# Mutating a minibinder against a bacterial ferritin-like protein

The target is a bacterial ferritin-like domain-containing protein.

Target sequence: MANRYILQLTQLASAYRAAEARVVGAFFAVPRQKKEHLRWLKAQGFKEYSAIKPILDALTQLYPSIDNGIDRHEYTELTDKLADETKHARLVMDLVQEISGKKITPRDLTWLPQDRKLAKVRAAYSKSYAGLLHGSEKVTSREIRRKDETLERAAITLTEGGGGALYQVCSRLKKRGMDAKIAGVFEEILRDEMEHKDSGARLLASLIEDDTSFRRAAQIVCEISGQRLRMRNEQFGFPLSEAEMKSLDKRARQSVTGL

Starting binder sequence: NKEILEVLRFLFDRAFNGGDPQLALFESLQSKEAIYIVAEDDDAKKAAKKLIDLVKEFVVTSKDDEKKAKKLLKKVKEAFDELEKLLQ

Computed backbone of the complex, before any changes:
């Protein structure tokens, strides 16, 4: 019963990742101008750059607790992730600079409206997960906060393939002109992302044991992934219409049976 | 861990029978920790590592190198079948 839930959640997440790949693919299906590439690349640069500080904060906060709260091997993996994210931000910013012919700094990167909305959608769920796991009791213990964070991370991890879908589609572009430069950058990013450990499936298996928890997790996956899909369409200049976006979202949701 | 194997089979069957195997197999890497969880003995761990390494290489293989891509996909199929046999 619990493992059927993980199968269905995995199918759901996979359907949304395919939908994001469809958006990116639609953008590249026709020739694009330098200006159009700069727009989506500046947004992508923001997403890569904005990942750096949370990792720095986590490393700083966890440093006193190495082998006394965090395993030293997990701490090392976090530093590897920091190195990757700073490298990825650099690679995308260097690409923007090469294409534009202008010096680029983080101030030139863009945080688009649908990506701002995605951040709001994610923030709204942390309290709901606490309620799901612990009823109406106030959550004050460190163990309870870590459990809620772990469930949220597991659900977010299932939705993360959308970033990877962008990397995959871009890495496979024809090796000509500007597309070759884009493909080279995103192939390198994709290779780094494939080396990151991910415990989402294991954590979800321990956290989702009944229909109520499953339906709530599925709702969270759908809402986050649906907003990610809209963020991706905006990032690439709306290559799909609103009707096409609604159809993709509906098709992904229909991959989950019995609810 | 029969249910985790069913998830892996679903993901790999979609890759083998679908239109975009590189995207589908990239998505299966989201479950690589699950693959290691179910691969408890040394032979299964070795087969799991072989499968994961082949998937990583396949996923980044250029569309312009169709011969290599087809060869790698065949090797991925064989590696998955070997792992599945060891898990039964």
């Amino acid at each position: 019963m619990a493992n059927r839930y993980i199968l269905q959640l995995t199918q759901l997440a996979s359907a949304y990742r395919a939908a994001e790949a469809r958006v990116v693919g639609a953008f590249f299906a026709v020739p694009r101008q330098k200006k159009e590439h700069l727009r989506w690349l500046k947004a992508q640069g923001f997403k890569e750059y904005s990942a750096i500080k949370p990792i720095l904060d986590a490393l700083t906060q966890l440093y006193p607790s190495i082998d006394n709260g965090i395993d030293r091997h997990e701490y090392t993996e976090l530093t590897d992730k920091l190195a990757d994210e700073t490298k990825h931000a650099r690679l995308v910013m260097d690409l923007v600079q090469e294409i534009s012919g202008k010096k680029i700094t983080p101030r030139d990167l863009t945080w688009l409206p649908q990506d701002r909305k995605l951040a709001k959608v994610r923030a709204a769920y942390s309290k709901s997960y606490a309620g799901l796991l612990h009823g109406s009791e106030k959550v004050t213990s460190r163990e309870i906060r870590r459990k809620d964070e772990t469930l949220e991370r597991a659900a977010i991890t299932l939705t993360e393939g959308g970033g990877g879908a962008l990397y995959q589609v871009c890495s496979r572009l024809k090796k000509r002109g500007m597309d070759a430069k884009i493909a080279g950058v995103f192939e390198e990013i994709l290779r780094d992302e494939m080396e990151h450990k991910d415990s989402g499936a294991r954590l979800l298996a321990s956290l989702i044991e009944d229909d109520t928890s499953f339906r709530r997790a599925a709702q969270i996956v759908c809402e986050i992934s649906g907003q990610r899909l809209r963020m991706r369409n905006e990032q690439f200049g709306f290559p799909l219409s609103e009707a096409e976006m609604k159809s993709l979202d509906k098709r992904a949701r229909q991959s989950v049976t019995g609810l | 861990n029969k249910e985790i194997l069913e998830v892996l089979r679903f993901l790999f069957d979609r890759a083998f029978n679908g239109g975009d195997p590189q995207l589908a197999l990239f998505e299966s890497l989201q479950s690589k920790e699950a693959i290691y969880i179910v691969a408890e003995d040394d032979d299964a761990k070795k087969a799991a590592k072989k499968l994961i390494d082949l998937v990583k290489e396949f996923v980044v293989t250029s569309k312009d190198d169709e011969k290599k891509a087809k060869k790698l996909l065949k090797k991925v199929k064989e590696a998955f079948d070997e792992l599945e046999k060891l898990l039964q």

Nothing here has been measured at the bench: every structure and every effect on binding is a model's prediction.

Round 1. The E27→V variant is predicted to bind the target worse than the starting design. E27, on the binder's second helix, forms a salt bridge with target R17 and a hydrogen bond to target S14, and it rests against both. Valine has no charge or polar group to replace these interactions, and the model cannot place the variant with confidence. The glutamate probably helps to anchor this arrangement, and the starting sequence remains the working design.

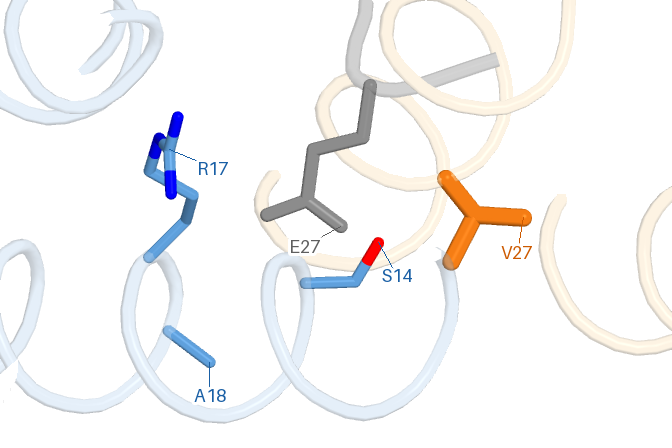
Binder mutation E27→V, with the old side chain in gray, the new one in orange, and target S14, R17 and A18 in blue. These views use one predicted model apiece and draw its polar contacts as dashes; only those that persist from model to model count as bonds in the text.

Round 2. The binder is changed by E3→R and L29→V, and predicted binding is impaired. In the working design, E3 on the first helix hydrogen-bonds to target N3, while L29 on the second lies against target M194. The variant has no reliable placement. Arginine reverses a charge, and the shorter valine may fall short of the methionine, but either could be responsible. Neither is kept.

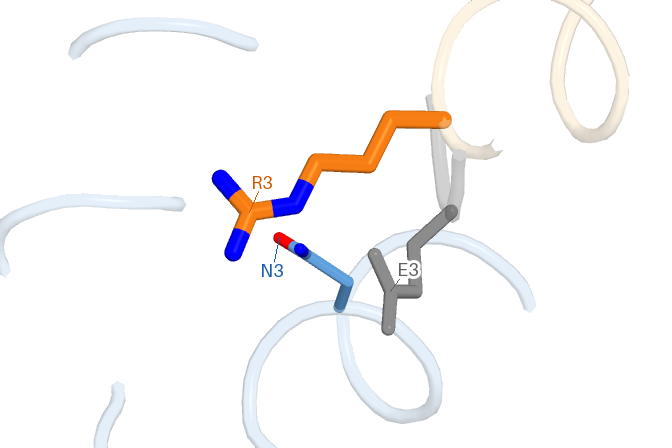
E3→R beside target N3, with the variant laid onto the working design's pose.

Round 3. Taken on its own, V60→K appears neutral for predicted binding. The valine, on the binder's third helix, contacts target E187 and L190, whereas the lysine lies against target M194 and forms a salt bridge with E195. The binder shifts, bringing its Q30 against target R17 but losing, among other contacts, the salt bridge from its D20 to target R172. Gains and losses plausibly cancel, so a new salt bridge has to be weighed against what changes elsewhere. V60 stays.

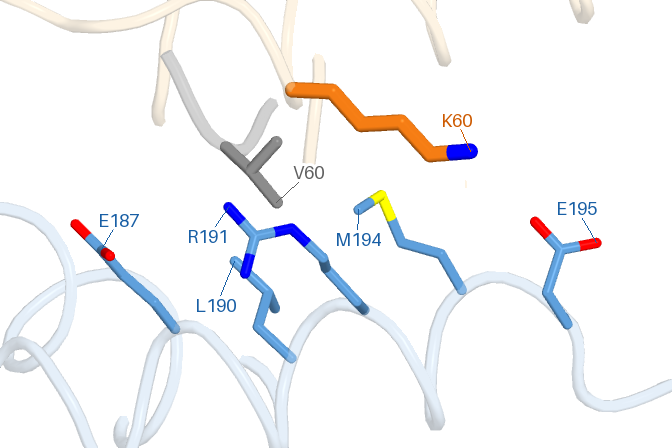
V60→K among target E187, L190, R191, M194 and E195.

Round 4. With E27→W and D64→E, the modelled interface is likely worse than that of the working design. Tryptophan puts a bulky, uncharged ring where the binder's glutamate pairs with target S14 and R17. D64, in the binder loop after the third helix, only grazes target K175, and glutamate preserves its charge. The first change is chemically more drastic, but the variant's position is uncertain and the two effects cannot be separated. Both are dropped.

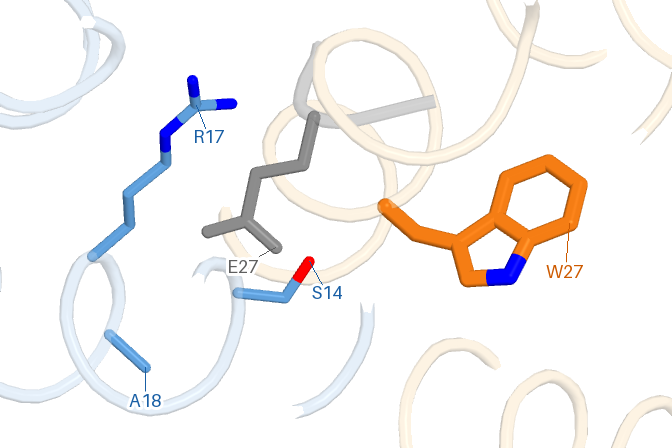
E27→W beside target S14, R17 and A18.

Round 5. The Q22→S variant is predicted to bind the target better. The glutamine, early in the binder's second helix, hydrogen-bonds to target R172. Serine still touches that arginine but makes its hydrogen bond to target Q168. Elsewhere, binder E6 gains a salt bridge with target R4, and binder F10 and V59 meet target S14 and L190 respectively, while binder E3 loses its packing against target N3. A smaller polar side chain may let the helices settle more comfortably against the target. Q22→S enters the working design.

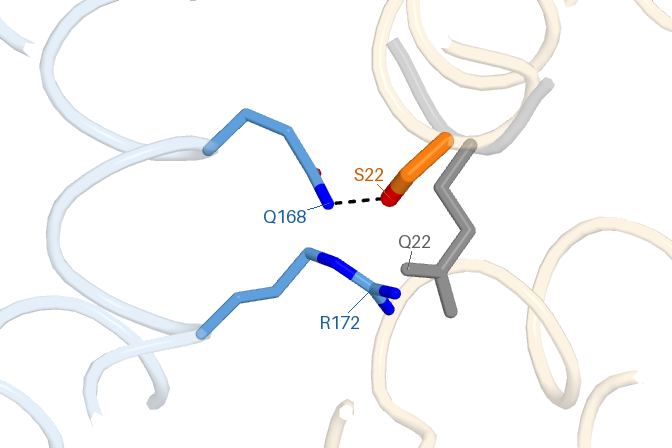
Q22→S beside target Q168 and R172.

Round 6. The updated binder is changed by E27→V, and a large loss of predicted binding follows. Binder E27 still holds target S14 by a hydrogen bond and R17 by a salt bridge, and with valine there the model again finds no convincing complex. The glutamate seems hard to give up while it makes these polar contacts, so it stays.

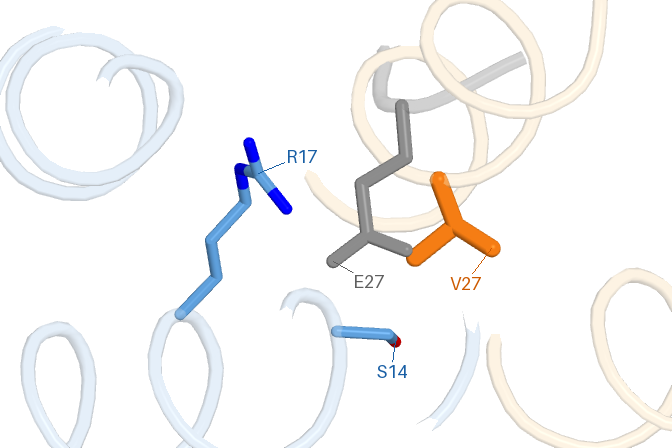
E27→V beside target S14 and R17.

Round 7. By itself, F26→Q appears to disfavor binding strongly in the model. The phenylalanine, on the binder's second helix, sits against target G164, L190, E193 and M194. Glycine leaves room for a ring, and leucine and methionine offer it a greasy surface. Glutamine is polar and flexible and probably fills this site poorly, although there is no dependable structure of the variant to confirm it. F26 is retained.

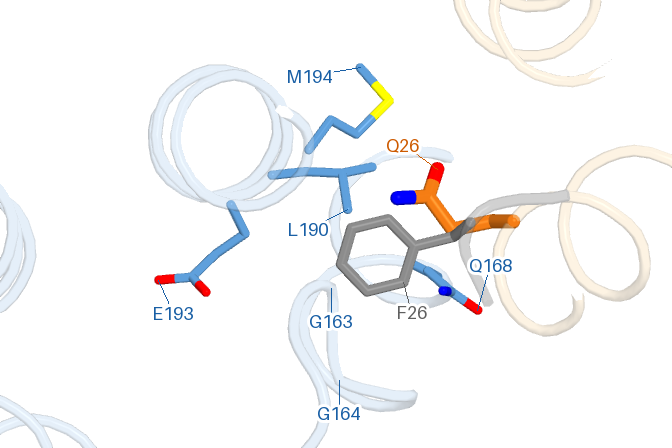
F26→Q among target G163, G164, Q168, L190, E193 and M194.

Round 8. For D64→L, the computed interface is likely worse than the working design's. The binder's loop aspartate now rests against target K174, whereas leucine finds no lasting partner. The salt bridge between binder E6 and target R4 also disappears, although binder E3 and L11 pick up contacts with target N3 and T10. An acidic residue probably suits this lysine-bearing target loop better than a hydrophobic one. The mutation is set aside.

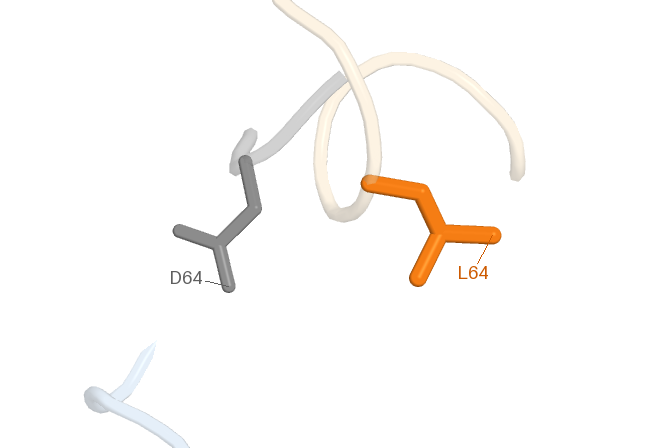
D64→L, with the earlier binder laid onto the new pose and no target residue near enough to draw.

Round 9. The variant carrying Q30→G and E33→K is predicted to bind far worse. Both positions lie on the binder's second helix and make only glancing contacts, Q30 with target D198, and E33 with target K197, D198 and S199. Such light contacts do not explain so large a loss, and the variant cannot be placed reliably. Glycine tends to destabilize helices, and lysine reverses a charge near target K197, so either might contribute. Neither is carried forward.

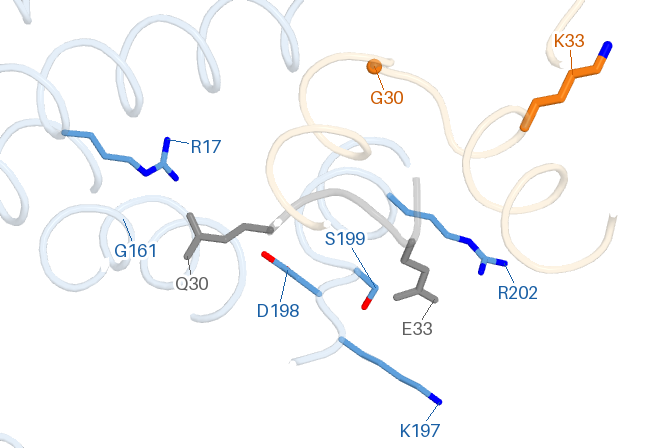
Q30→G and E33→K laid onto the working design's pose, near target R17, K197, D198, S199 and R202.

Round 10. The binder receives F26→M and K63→I, and its predicted binding weakens. Methionine keeps the phenylalanine's contacts with target L190 and M194 and adds Q168, but gives up G164 and E193. In the binder's loop, K63 leans on target R172, whereas isoleucine meets target E187. The whole binder moves, and although it gains contacts elsewhere, its E6 parts from target R4 and its V7 from target I6 and T10. Losing the ring, the lysine or both may account for the result, and the working design is unchanged.

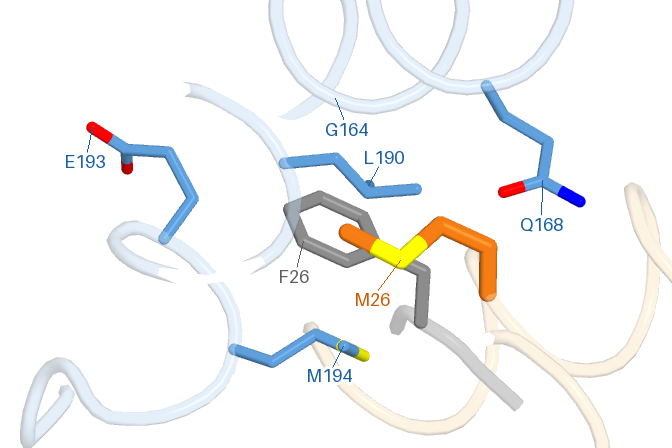
F26→M among target G164, Q168, L190, E193 and M194.

Round 11. Taken together, L11→Y and Q30→F appear to disfavor predicted binding strongly. L11, on the binder's first helix, just brushes target T10 and S14, as binder Q30 does target D198. With aromatic rings at both positions, the model settles on no clear arrangement. Crowding at either site is one possible reason, since a light contact need not mean there is space to fill. Both mutations are discarded.

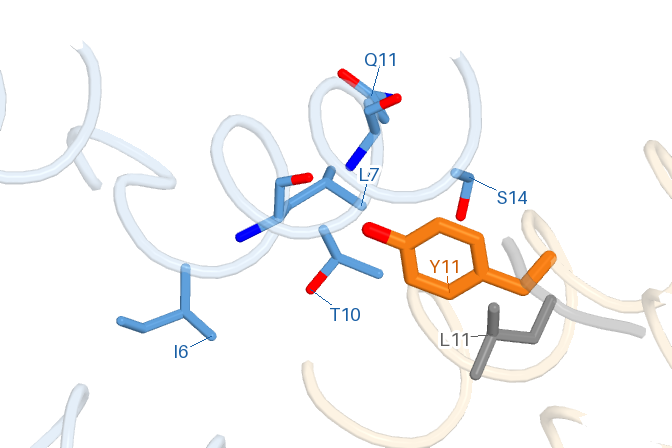
L11→Y laid onto the working design's pose, near target I6, L7, T10, Q11 and S14.

Round 12. With F12→K, the predicted interface is likely far better than that of the working design. Neither side chain at this position on the binder's first helix keeps a contact with the target, so direct interactions do not explain the gain. The binder does shift: its V7 trades target I6 and T10 for Q11, its L23 and F26 gain contact with target Q168, and its E6 loses the salt bridge to target R4. Replacing a hydrophobic ring with a charged side chain may alter how the binder's helices sit together and so favor a different fit. F12→K joins Q22→S in the working design.

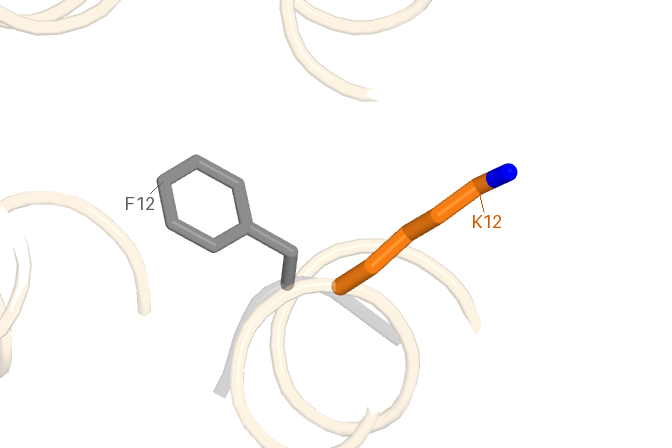
F12→K, with the earlier binder laid onto the new pose and no target residue within drawing distance.

Round 13. The variant with Y36→E and V55→A is expected to bind the target far worse. Y36, on the binder's second helix, only skims target R202, and V55, on the third, has no consistent target contact. The variant yields no trustworthy complex, so the contacts say little. Both mutations remove hydrophobic bulk, which might weaken the binder's own fold. Neither is adopted.

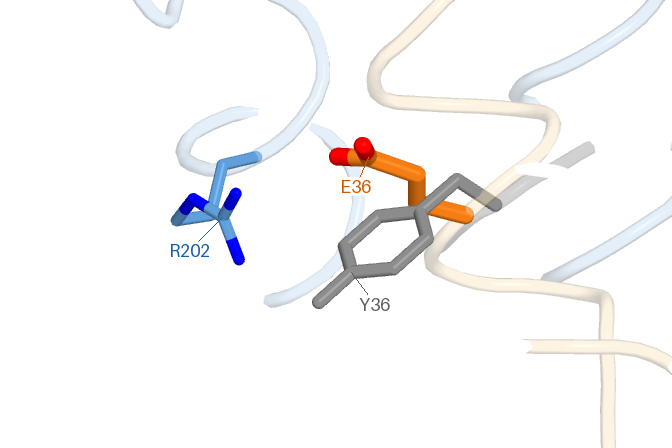
Y36→E beside target R202.

Round 14. The binder is changed by E27→V and K75→E, and predicted binding is enhanced. In the shifted pose, binder E27 no longer has a salt bridge to target R17. It touches target A18 and hydrogen-bonds to S14 through its backbone. Valine keeps both interactions and adds packing against target R17. Binder position 75, on the fourth helix, has no steady partner on the target before or after. Elsewhere, binder T61 gains a backbone hydrogen bond to target R172, and binder E33 loses its hydrogen bond to target S199. The contrast with rounds 1 and 6 may arise because valine now has no salt bridge to break, though K75→E could also contribute. Both mutations are carried forward.

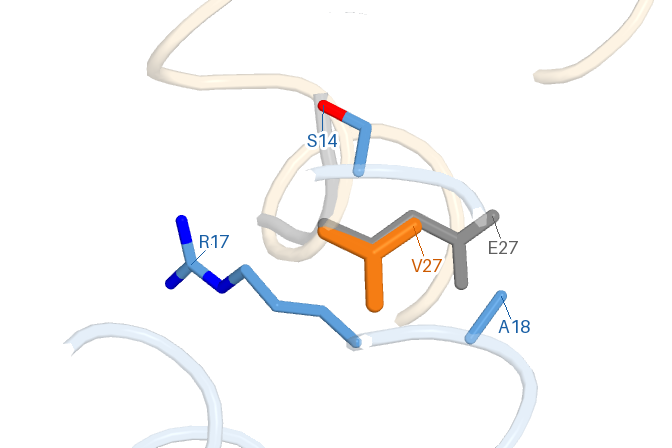
E27→V with target S14, R17 and A18.

Round 15. On its own, F26→Y appears to leave predicted binding about the same. The binder's phenylalanine now lies against target R17, G164, A165, Q168, L190 and M194, and tyrosine keeps all of these except R17 and G164. Set beside the glutamine and methionine variants, this suggests that an aromatic ring suits the site and that an added hydroxyl brings no clear benefit. The working design keeps F26.

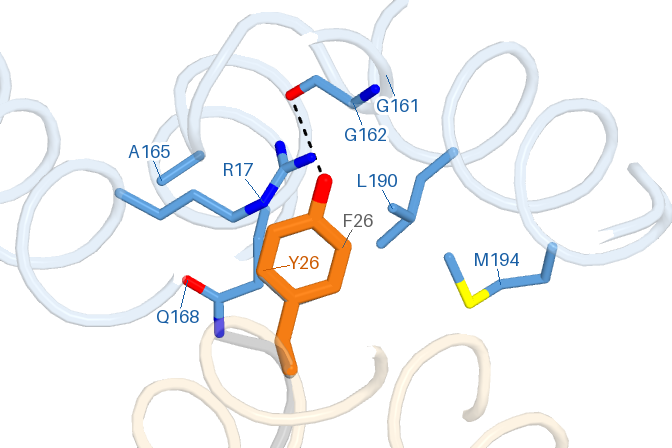
F26→Y among target R17, A165, Q168, L190 and M194.

Round 16. For K63→E, the modelled interface is likely on a par with the working design's. The binder's loop lysine lies along target R172 and hydrogen-bonds to its backbone. Glutamate keeps the packing and forms a salt bridge with the arginine's side chain instead. One polar interaction seems to substitute for another, perhaps because ion pairs exposed to water often add little. K63 remains.

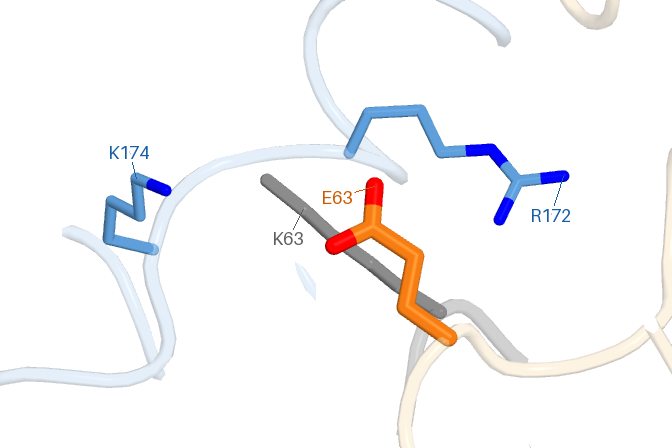
K63→E beside target R172 and K174.

Round 17. The variant with S28→K and V38→N is predicted to bind far worse. On the binder's second helix, S28 is at the edge of contact with target S14, while V38 nestles against target N3 and L7. The model cannot confidently position the variant. Lysine may be too long for its site, and polar asparagine may be a poor partner for the leucine, but the pair does not reveal which matters. Both are rejected.

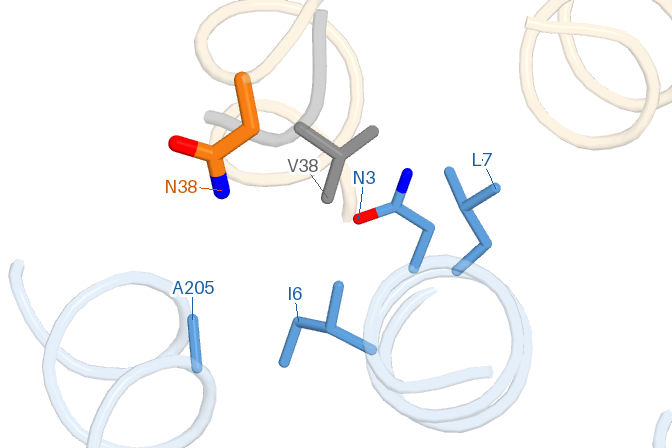
V38→N laid onto the working design's pose, near target N3, I6, L7 and A205.

The best design overall carries F12→K, Q22→S, E27→V and K75→E. Its interface is modelled with confidence, and it is predicted to bind far better than the starting design.

Final binder sequence: NKEILEVLRFLKDRAFNGGDPSLALFVSLQSKEAIYIVAEDDDAKKAAKKLIDLVKEFVVTSKDDEKKAKKLLKEVKEAFDELEKLLQ

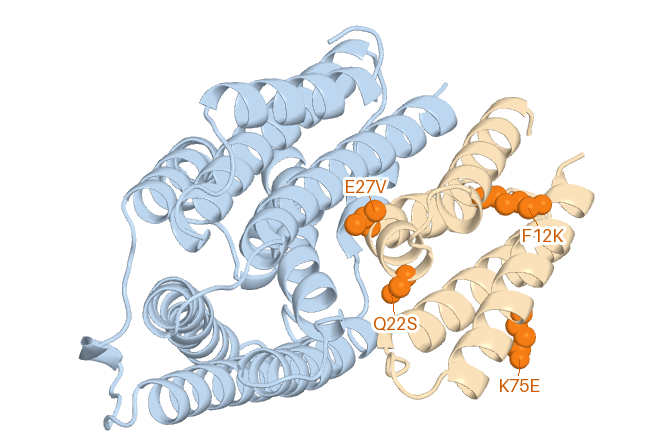
The whole final complex, with the target in pale blue, the binder in pale orange and the side chains that differ from the start as orange spheres.

The predictions favor an interface carried mainly by the binder's second helix. Position 26 does best with an aromatic ring, phenylalanine or tyrosine, against target A165, Q168, L190 and M194. Hydrophobic binder residues L29, V59 and V60 also gather around target M194. At binder position 22, a small polar side chain that hydrogen-bonds to target Q168 is preferred to glutamine. Farther along, binder Q30 hydrogen-bonds to target R17 and D198, and binder S31 to target S14. The small nonpolar binder residues A34 and V38 cover target L7, as does V7 from the first helix, though none of these residues is tested alone.

In the binder's loop, the predictions accept either lysine or glutamate at position 63 against target R172, and they favor aspartate over leucine at 64, which ends up paired with target K175. Binder position 27 appears to depend on context: glutamate is favored while it bridges to target R17, and valine fits in the shifted pose, alongside K75→E. Residues away from the interface count too, as the strong preference for lysine over phenylalanine at binder position 12 shows.

The predictions argue against replacing the binder's ring at 26 with a flexible polar side chain, and against removing its E27 while that salt bridge is in place. With less certainty, because the mutations come in pairs, they also discourage added bulk at binder positions 11, 28 and 30, glycine or a charge reversal in the middle of the second helix, and the loss of hydrophobic bulk at 36, 38 and 55.